# Swapping residues in a minibinder against a Knr4/Smi1-like protein

The target is a Knr4/Smi1-like domain-containing protein from Mycobacteriaceae, possibly a single domain of it. Its site combines acidic helices, strands bearing hydrophobic and polar side chains, and glycine-rich loops.

Target sequence: MSERDREILAKHVEGTANTIRQYVDILEGESSPAGREAIYALAHDEGVDPDDFDYTESLQEWPLEIVDERGREFAVVLSTGGPHVEVVADGLSSPRLEGYWGGERVTRYGDYLSTFLDYFIER

Starting minibinder, 78 residues: SLRRKLRRLAELISQLVMLLENYERVRRAGGSAENRRALEWSRREIRLNLGFIRKIIAAIREAIANEDDDDDDDRRRN

Co-folded model of the target and the binder:
Amino acid sequence: MSERDREILAKHVEGTANTIRQYVDILEGESSPAGREAIYALAHDEGVDPDDFDYTESLQEWPLEIVDERGREFAVVLSTGGPHVEVVADGLSSPRLEGYWGGERVTRYGDYLSTFLDYFIER
Amino acid sequence: SLRRKLRRLAELISQLVMLLENYERVRRAGGSAENRRALEWSRREIRLNLGFIRKIIAAIREAIANEDDDDDDDRRRN
Repeated sequence: MSERDREILAKHVEGTANTIRQYVDILEGESSPAGREAIYALAHDEGVDPDDFDYTESLQEWPLEIVDERGREFAVVLSTGGPHVEVVADGLSSPRLEGYWGGERVTRYGDYLSTFLDYFIER
Repeated sequence: SLRRKLRRLAELISQLVMLLENYERVRRAGGSAENRRALEWSRREIRLNLGFIRKIIAAIREAIANEDDDDDDDRRRN
């Protein structure tokens, strides 16, 4: 494993986690200061006026794939391997954000991941 | 929106480039068991990425077809 591979993985996973937190901030309170700040940040990233930003459409179109194997696994795939990043729950462990690159794995936990998954499960 | 789908395609292509560069780097490093597993992983991820590119291109074509119903005469707006 090279330092480059680890650095690429960590950076992408951290960026993905931050984006997930922004969407969760909106879901928990669109009118809250954190929710409004997240809307502005996400709109900026898309190059769209915050007043024209449809965060629901943005969130719904973000996953590349949703894997729903009832009783086994629910996963939201967010990027393919450069690196591969997904949010997953399998009924045996806490919801987690996982990144894979060059045989390496990085895992993050946090309550915000449950909120994120619940959005897609309930849809 | 069509703009979001195009951005998504660009991201997939960027990820594919990184995958291909990493694949070649690992391939040059030699035939350890660890490197063989990394190559197998990379081949699978490249195939998945290409599959997602095909899907997003199909979605883009559909979005363009829907706009053609509404924007028949908009070539001059640029």

All structures and outcomes here are computed, not measured: each effect reflects how a structure prediction model scores the interface. A script chooses the swaps, and each trial is compared with the parent, the best design so far.

## Trial 1: Glu45Phe

Q: Glu45, on binder helix 2, hydrogen-bonds to target His84 and the Gly81 backbone. What does phenylalanine do here?

A: Computed binding goes down, and the parent stays. The variant cannot be placed reliably, perhaps because the ring can make neither hydrogen bond.

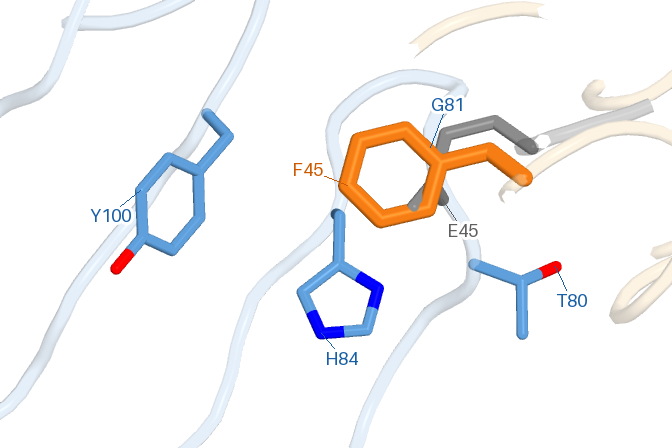
Glu45Phe, with the old side chain gray, the new one orange, and target Thr80, Gly81, His84 and Tyr100 blue. Dashes in these pictures mark polar contacts in a single prediction; the description keeps to bonds found in a majority of the models.

## Trial 2: Met18Gln

Q: Met18, on binder helix 1, rests against target Ile8. How does polar glutamine compare?

A: Predicted binding is essentially unchanged, and the swap is not kept. Gln18 only grazes target Gly82 and Trp101, suggesting that the Ile8 contact matters little.

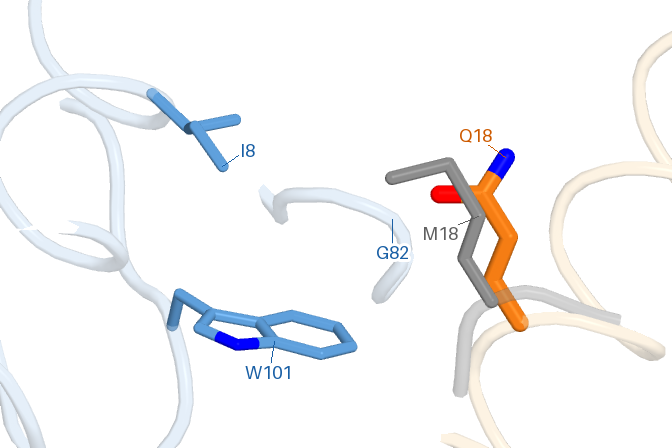
Met18Gln with target Ile8, Gly82 and Trp101.

## Trial 3: Gln15Asn

Q: Gln15, on binder helix 1, touches target Ser79 and hydrogen-bonds to Thr80. What follows from shortening it?

A: Predicted binding is improved, making this the parent. Asn15 lies against target Gly81 and Gly82, so the shorter amide may fit this loop more closely. The gain comes although binder Arg25 loses its salt bridge to target Asp5, and binder Trp41 its contact with Gly81.

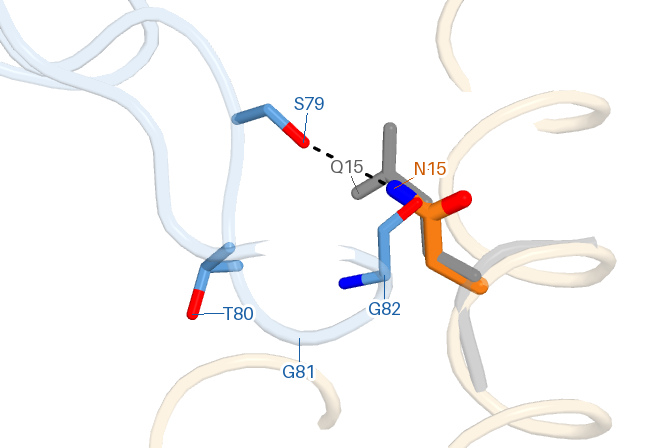
Gln15Asn with target Ser79, Thr80, Gly81 and Gly82.

## Trial 4: Glu45Asp

Q: Binder Glu45 bonds to target Gly81 and His84. How does aspartate, equally charged but one carbon shorter, fare?

A: It is far inferior by the score and is dropped. No dependable pose emerges. Charge alone seems insufficient, and reach probably matters too.

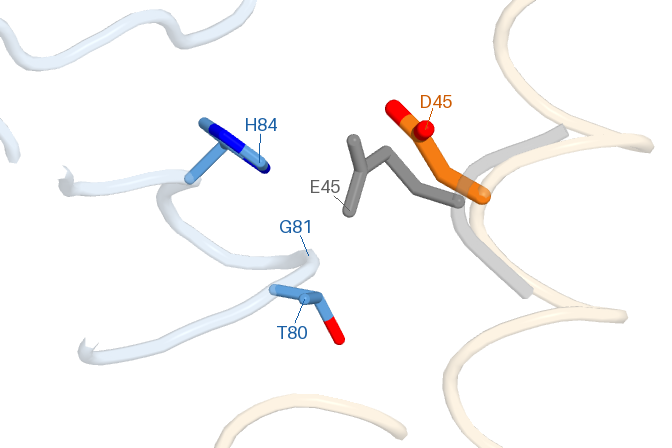
Glu45Asp with target Thr80, Gly81 and His84.

## Trial 5: Arg25Glu

Q: Arg25, on binder helix 1, has no stable target contact in the parent. What does reversing its charge do?

A: The swap is predicted to be tolerated, without a gain, so the parent stays. Glu25 touches target Met1, apparently to little effect.

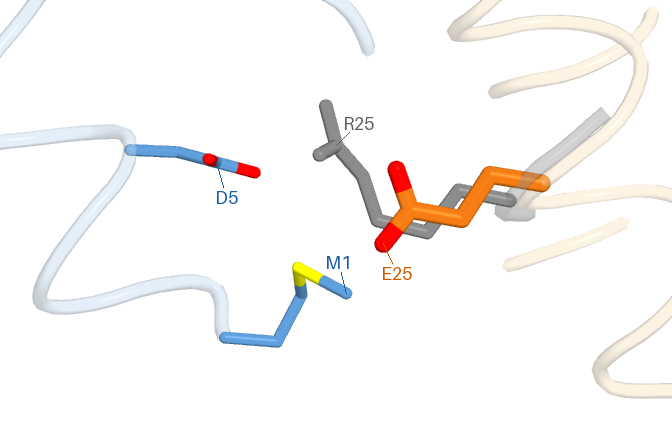
Arg25Glu with target Met1 and Asp5.

## Trial 6: Arg7Lys/Glu45Val

Q: Arg7, on binder helix 1, hydrogen-bonds to the target's Glu46 backbone, while binder Glu45 bonds to target Gly81 and His84. What if both change?

A: Computed binding goes down sharply, leaving no trustworthy pose, and neither swap is kept. Valine's inability to make glutamate's hydrogen bonds is a plausible cause, but Lys7 is not tested separately.

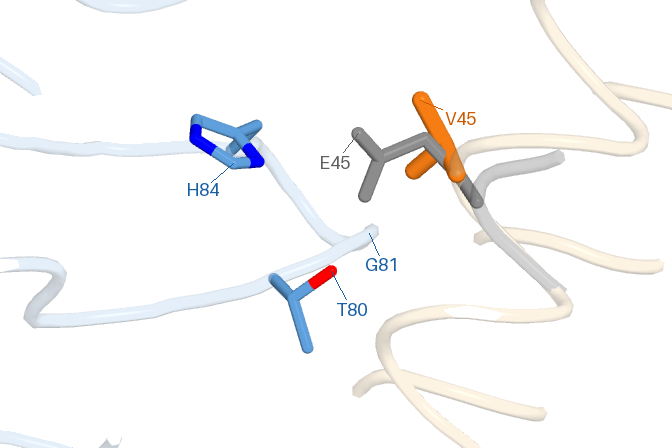
Glu45Val laid onto the parent's pose, with target Thr80, Gly81 and His84.

## Trial 7: Arg4Lys

Q: Arg4, on binder helix 1, forms salt bridges with target Glu46 and Glu57 and lies against Ser58 and Glu61. How does lysine compare?

A: Predicted binding is reduced, so arginine stays. Lys4 keeps both bridges but loses the packing, which may need arginine's broad, flat tip. Binder Lys5 and Arg8 also lose links to target Glu61 and Leu78, respectively, although binder Arg25 regains target Asp5.

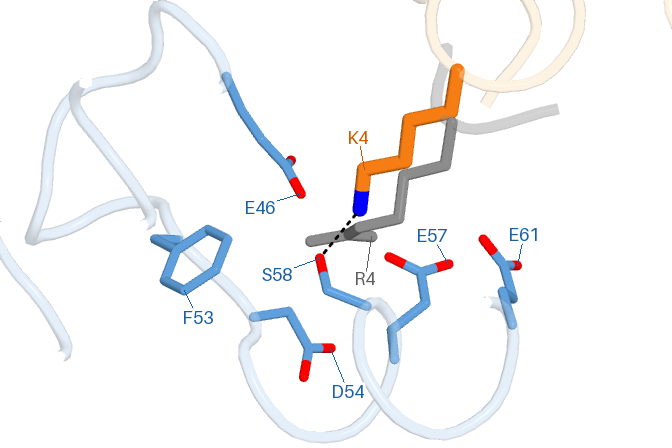
Arg4Lys with target Glu46, Glu57, Ser58, Glu61 and nearby residues.

## Trial 8: Ser1Asp/Leu19Val

Q: Ser1, at the binder's tip, bonds through its backbone to target Glu57 and Glu61. Leu19, on binder helix 1, touches target Gly81 and Trp101. What does this pair of swaps do?

A: The score is about level, and the parent stays. Asp1 keeps the backbone bonds but puts negative charge near Glu57. Val19 touches only Gly81, and binder Arg25 again pairs with target Asp5. Opposing effects could be cancelling.

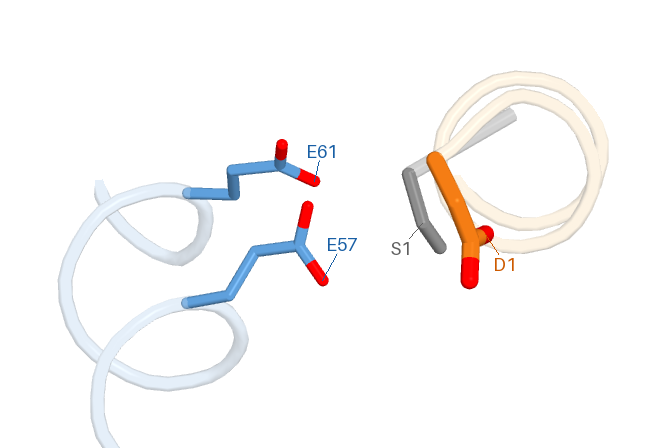
Ser1Asp with target Glu57 and Glu61.

## Trial 9: Glu45Leu

Q: What happens when hydrophobic leucine replaces binder Glu45, the partner of target Gly81 and His84?

A: The swap is predicted to be severely damaging and is discarded. The binder's placement becomes uncertain, consistent with a need for glutamate's hydrogen bonds.

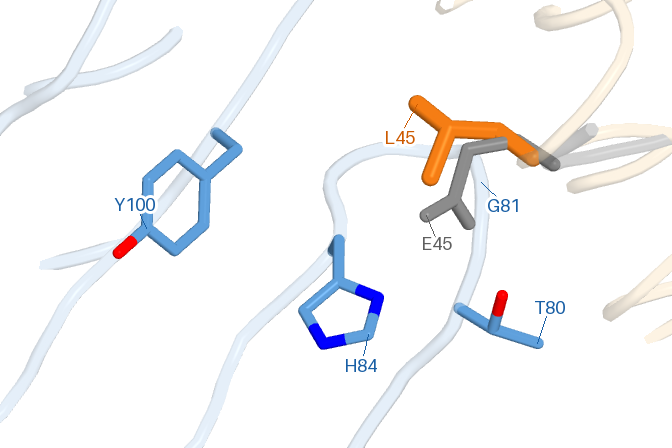
Glu45Leu laid onto the parent's pose, with target Thr80, Gly81, His84 and Tyr100.

## Trial 10: Phe52Met

Q: Phe52, on binder helix 2, sits against target Leu64, Glu65 and Thr80. How does flexible methionine fare?

A: Predicted binding is greatly reduced, and the parent stays. There is no reliable pose to explain why, though this surface may prefer a flat, rigid ring.

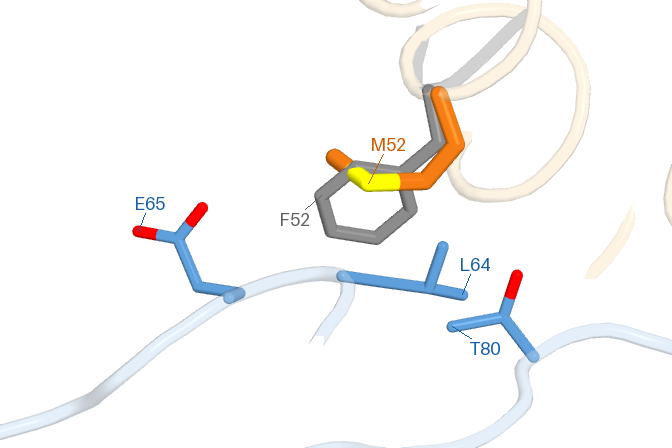
Phe52Met with target Leu64, Glu65 and Thr80.

## Trial 11: Leu19Val/Asn49Thr

Q: Binder Leu19 touches target Gly81 and Trp101, while Asn49, on binder helix 2, just brushes target Thr80. What do two beta-branched residues do here?

A: Computed binding goes up, and both swaps enter the parent. Thr49 hydrogen-bonds to Thr80, Val19 touches Gly81, and binder Glu45 stops packing against Gly81. Since Val19 brings no gain alongside Asp1, the new bond is a tempting explanation, but neither swap is tested alone.

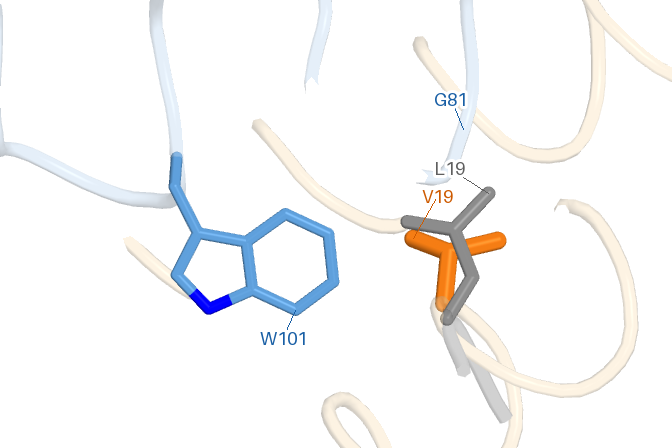
Leu19Val with target Gly81 and Trp101.

## Trial 12: Val19His

Q: Binder Val19 now rests on target Gly81. What does histidine do in its place?

A: The variant is far inferior by the score, so valine stays. No clear pose is found. A polar ring may fit poorly where aliphatic leucine and valine are both accommodated.

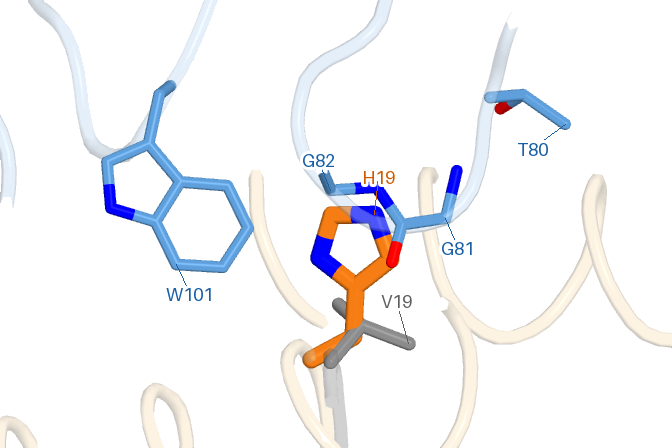
Val19His with target Thr80, Gly81, Gly82 and Trp101.

## Trial 13: Asn22Gln/Ala38Ile/Phe52His

Q: On binder helix 1, Asn22 touches target Trp101. On helix 2, Ala38 has no lasting contact, and Phe52 meets target Leu64, Glu65 and Thr80. What happens when all three change?

A: The combination is predicted to be advantageous and becomes the parent. Gln22 retains Trp101, Ile38 reaches target Gly102 and Gly103, and His52 keeps a ring against Leu64 and Thr80. Binder Leu48 also meets Thr80, while binder Ser1 and Trp41 lose contacts with target Glu61 and Gly102, respectively. Added packing may help, but no single swap can be credited.

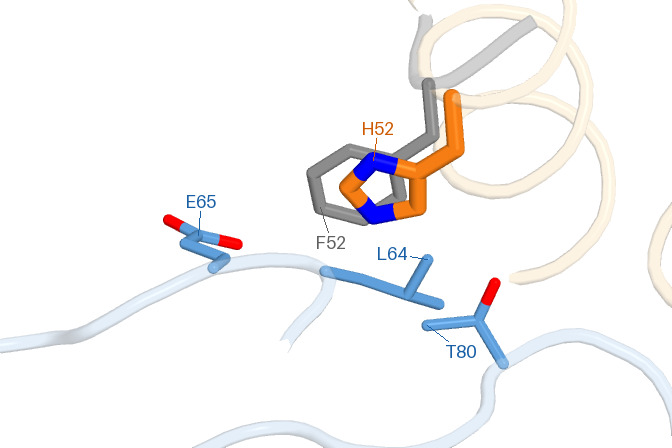
Phe52His with target Leu64, Glu65 and Thr80.

## Trial 14: Glu45Leu

Q: Binder Glu45 still bonds to target Gly81 and His84. How does leucine fare in this parent?

A: Computed binding goes down steeply, and glutamate stays. Leu45 merely skims target Thr80, Gly81, Gly82 and His84. Binder Asn15 loses its bond to target Ser79, and binder Thr49 and His52 lose contacts with Thr80. Despite new contacts elsewhere, this suggests that Glu45 helps seat its neighbours on the loop.

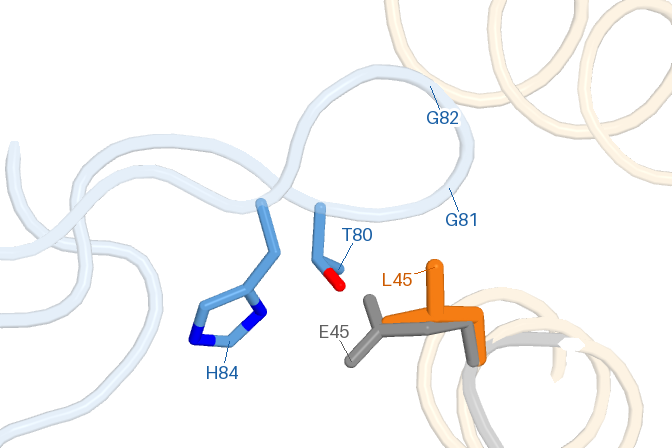
Glu45Leu with target Thr80, Gly81, Gly82 and His84.

## Trial 15: Arg3Lys/Ile56Arg

Q: Arg3, on binder helix 1, grazes target Glu46, and Ile56, on helix 2, has no consistent partner. What comes of swapping both?

A: Predicted binding is about the same, and neither is kept. Lys3 brushes target Glu46 and Gly47, and Arg56 brushes Glu61 and Leu64, probably too lightly to help. Binder Arg8 loses its bond to target Trp62, and binder Leu48 leaves target Thr80.

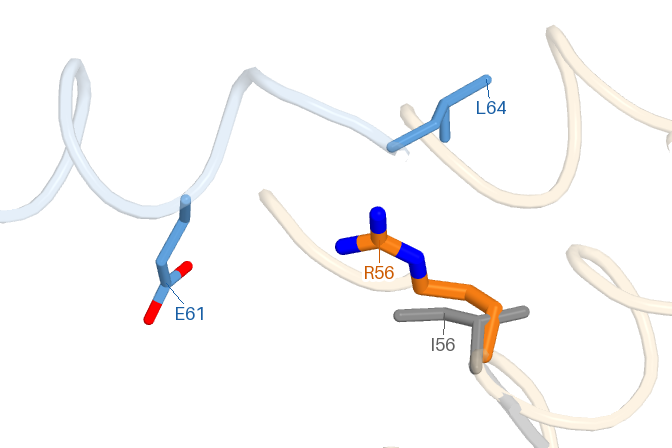
Ile56Arg with target Glu61 and Leu64.

## Trial 16: Arg37Asn/Leu48Phe

Q: On binder helix 2, Arg37 makes no persistent contact and Leu48 leans on target Thr80. How do asparagine and phenylalanine compare?

A: The pair is predicted to be highly damaging and is dropped. Asn37 also lacks a partner. Phe48 touches target Glu65, Val77 and Thr80, while binder His52 trades its Thr80 packing for a bond to Glu65. The bulky ring may displace its neighbour, though an effect of Asn37 cannot be excluded.

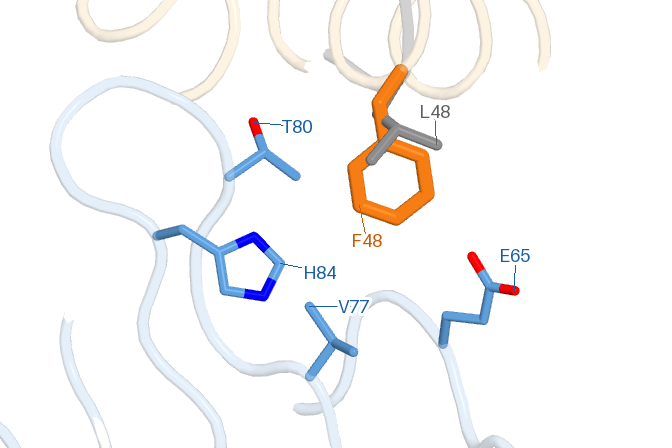
Leu48Phe with target Glu65, Val77, Thr80 and His84.

## Trial 17: Leu12Glu

Q: Leu12, on binder helix 1, lies against target Leu64. What does an acidic side chain do here?

A: It is inferior by the score, so leucine stays. Glu12 still touches Leu64 and bonds to target Thr80. Binder Ser1 and His52 gain hydrogen bonds too, while binder Leu48 loses Thr80. The cost of placing charge against a hydrophobic residue on an acidic target may outweigh the added bonds.

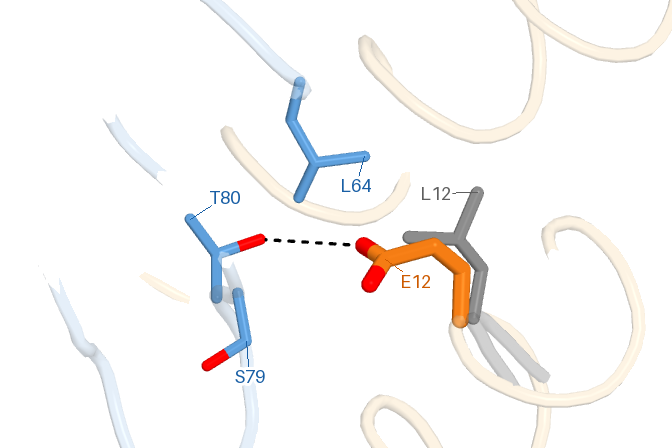
Leu12Glu with target Leu64, Ser79 and Thr80.

## Trial 18: Arg3Lys

Q: Binder Arg3 makes only glancing contact with target Glu46. What does lysine do on its own?

A: Predicted binding is effectively unchanged, and the parent stays. Lys3 skims target Glu46 and Gly47, suggesting a peripheral position where either basic residue serves.

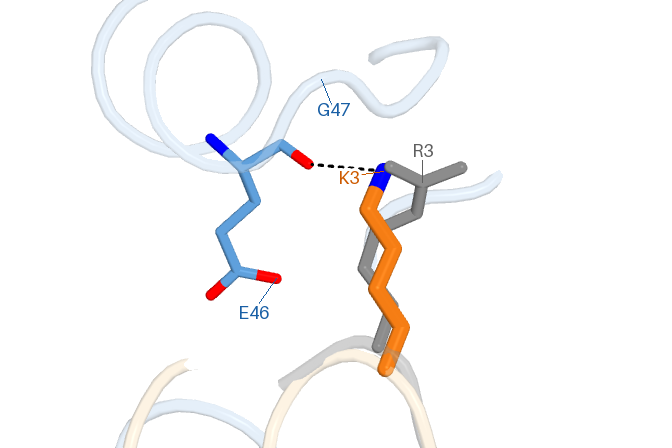
Arg3Lys with target Glu46 and Gly47.

## The resulting design

The best design comes from trial 13 and carries Gln15Asn/Leu19Val/Asn22Gln/Ala38Ile/Asn49Thr/Phe52His. It is far superior to the start by the score, and its interface is predicted with confidence.

Final sequence: SLRRKLRRLAELISNLVMVLEQYERVRRAGGSAENRRILEWSRREIRLTLGHIRKIIAAIREAIANEDDDDDDDRRRN

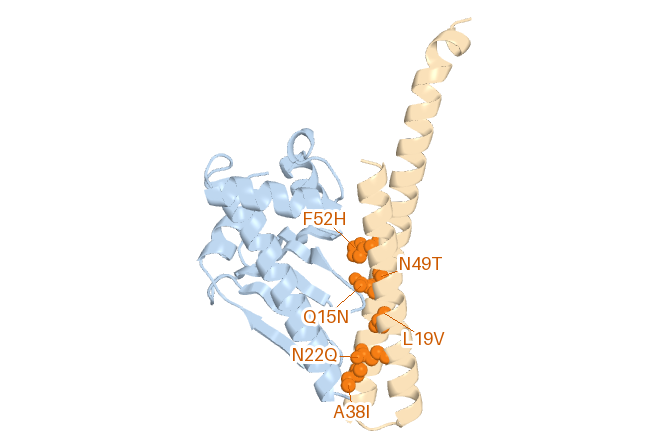
The whole final complex, with the target pale blue, the binder pale orange and side chains that differ from the start as orange spheres.

## What this target wants from a binder

The predictions favor closely fitted polar groups around the target's Thr80–Gly82 loop. Binder Glu45, bonding to target Gly81 and His84, is the clearest case, since every variant replacing it fares worse. Asn15 is preferred to glutamine, and Thr49, adopted as part of a pair, adds hydrogen bonds to the same loop.

Around this centre, the predictions favor snug packing. Binder Leu12 and a ring at position 52 cover target Leu64, and binder Leu48 meets target Thr80. An aliphatic residue at binder position 19 lies on target Gly81. Binder Gln22, Ile38 and Trp41 cover the target's Tyr100–Gly103 stretch, though their separate contributions are untested.

Against the target's acidic Glu46, Glu57 and Glu61, the models favor arginine over lysine at binder position 4, with Lys5, Arg7 and Arg8 making contacts nearby. Binder positions 3, 18 and 25 tolerate the swaps tried.

For predicted binding, avoid shortening Glu45 or making it hydrophobic, and avoid glutamate at 12, histidine at 19, methionine at 52 and the Arg37Asn/Leu48Phe pair. Extra contacts alone do not ensure a gain: the predictions appear to favor side chains whose length, shape and polarity suit the surface they face.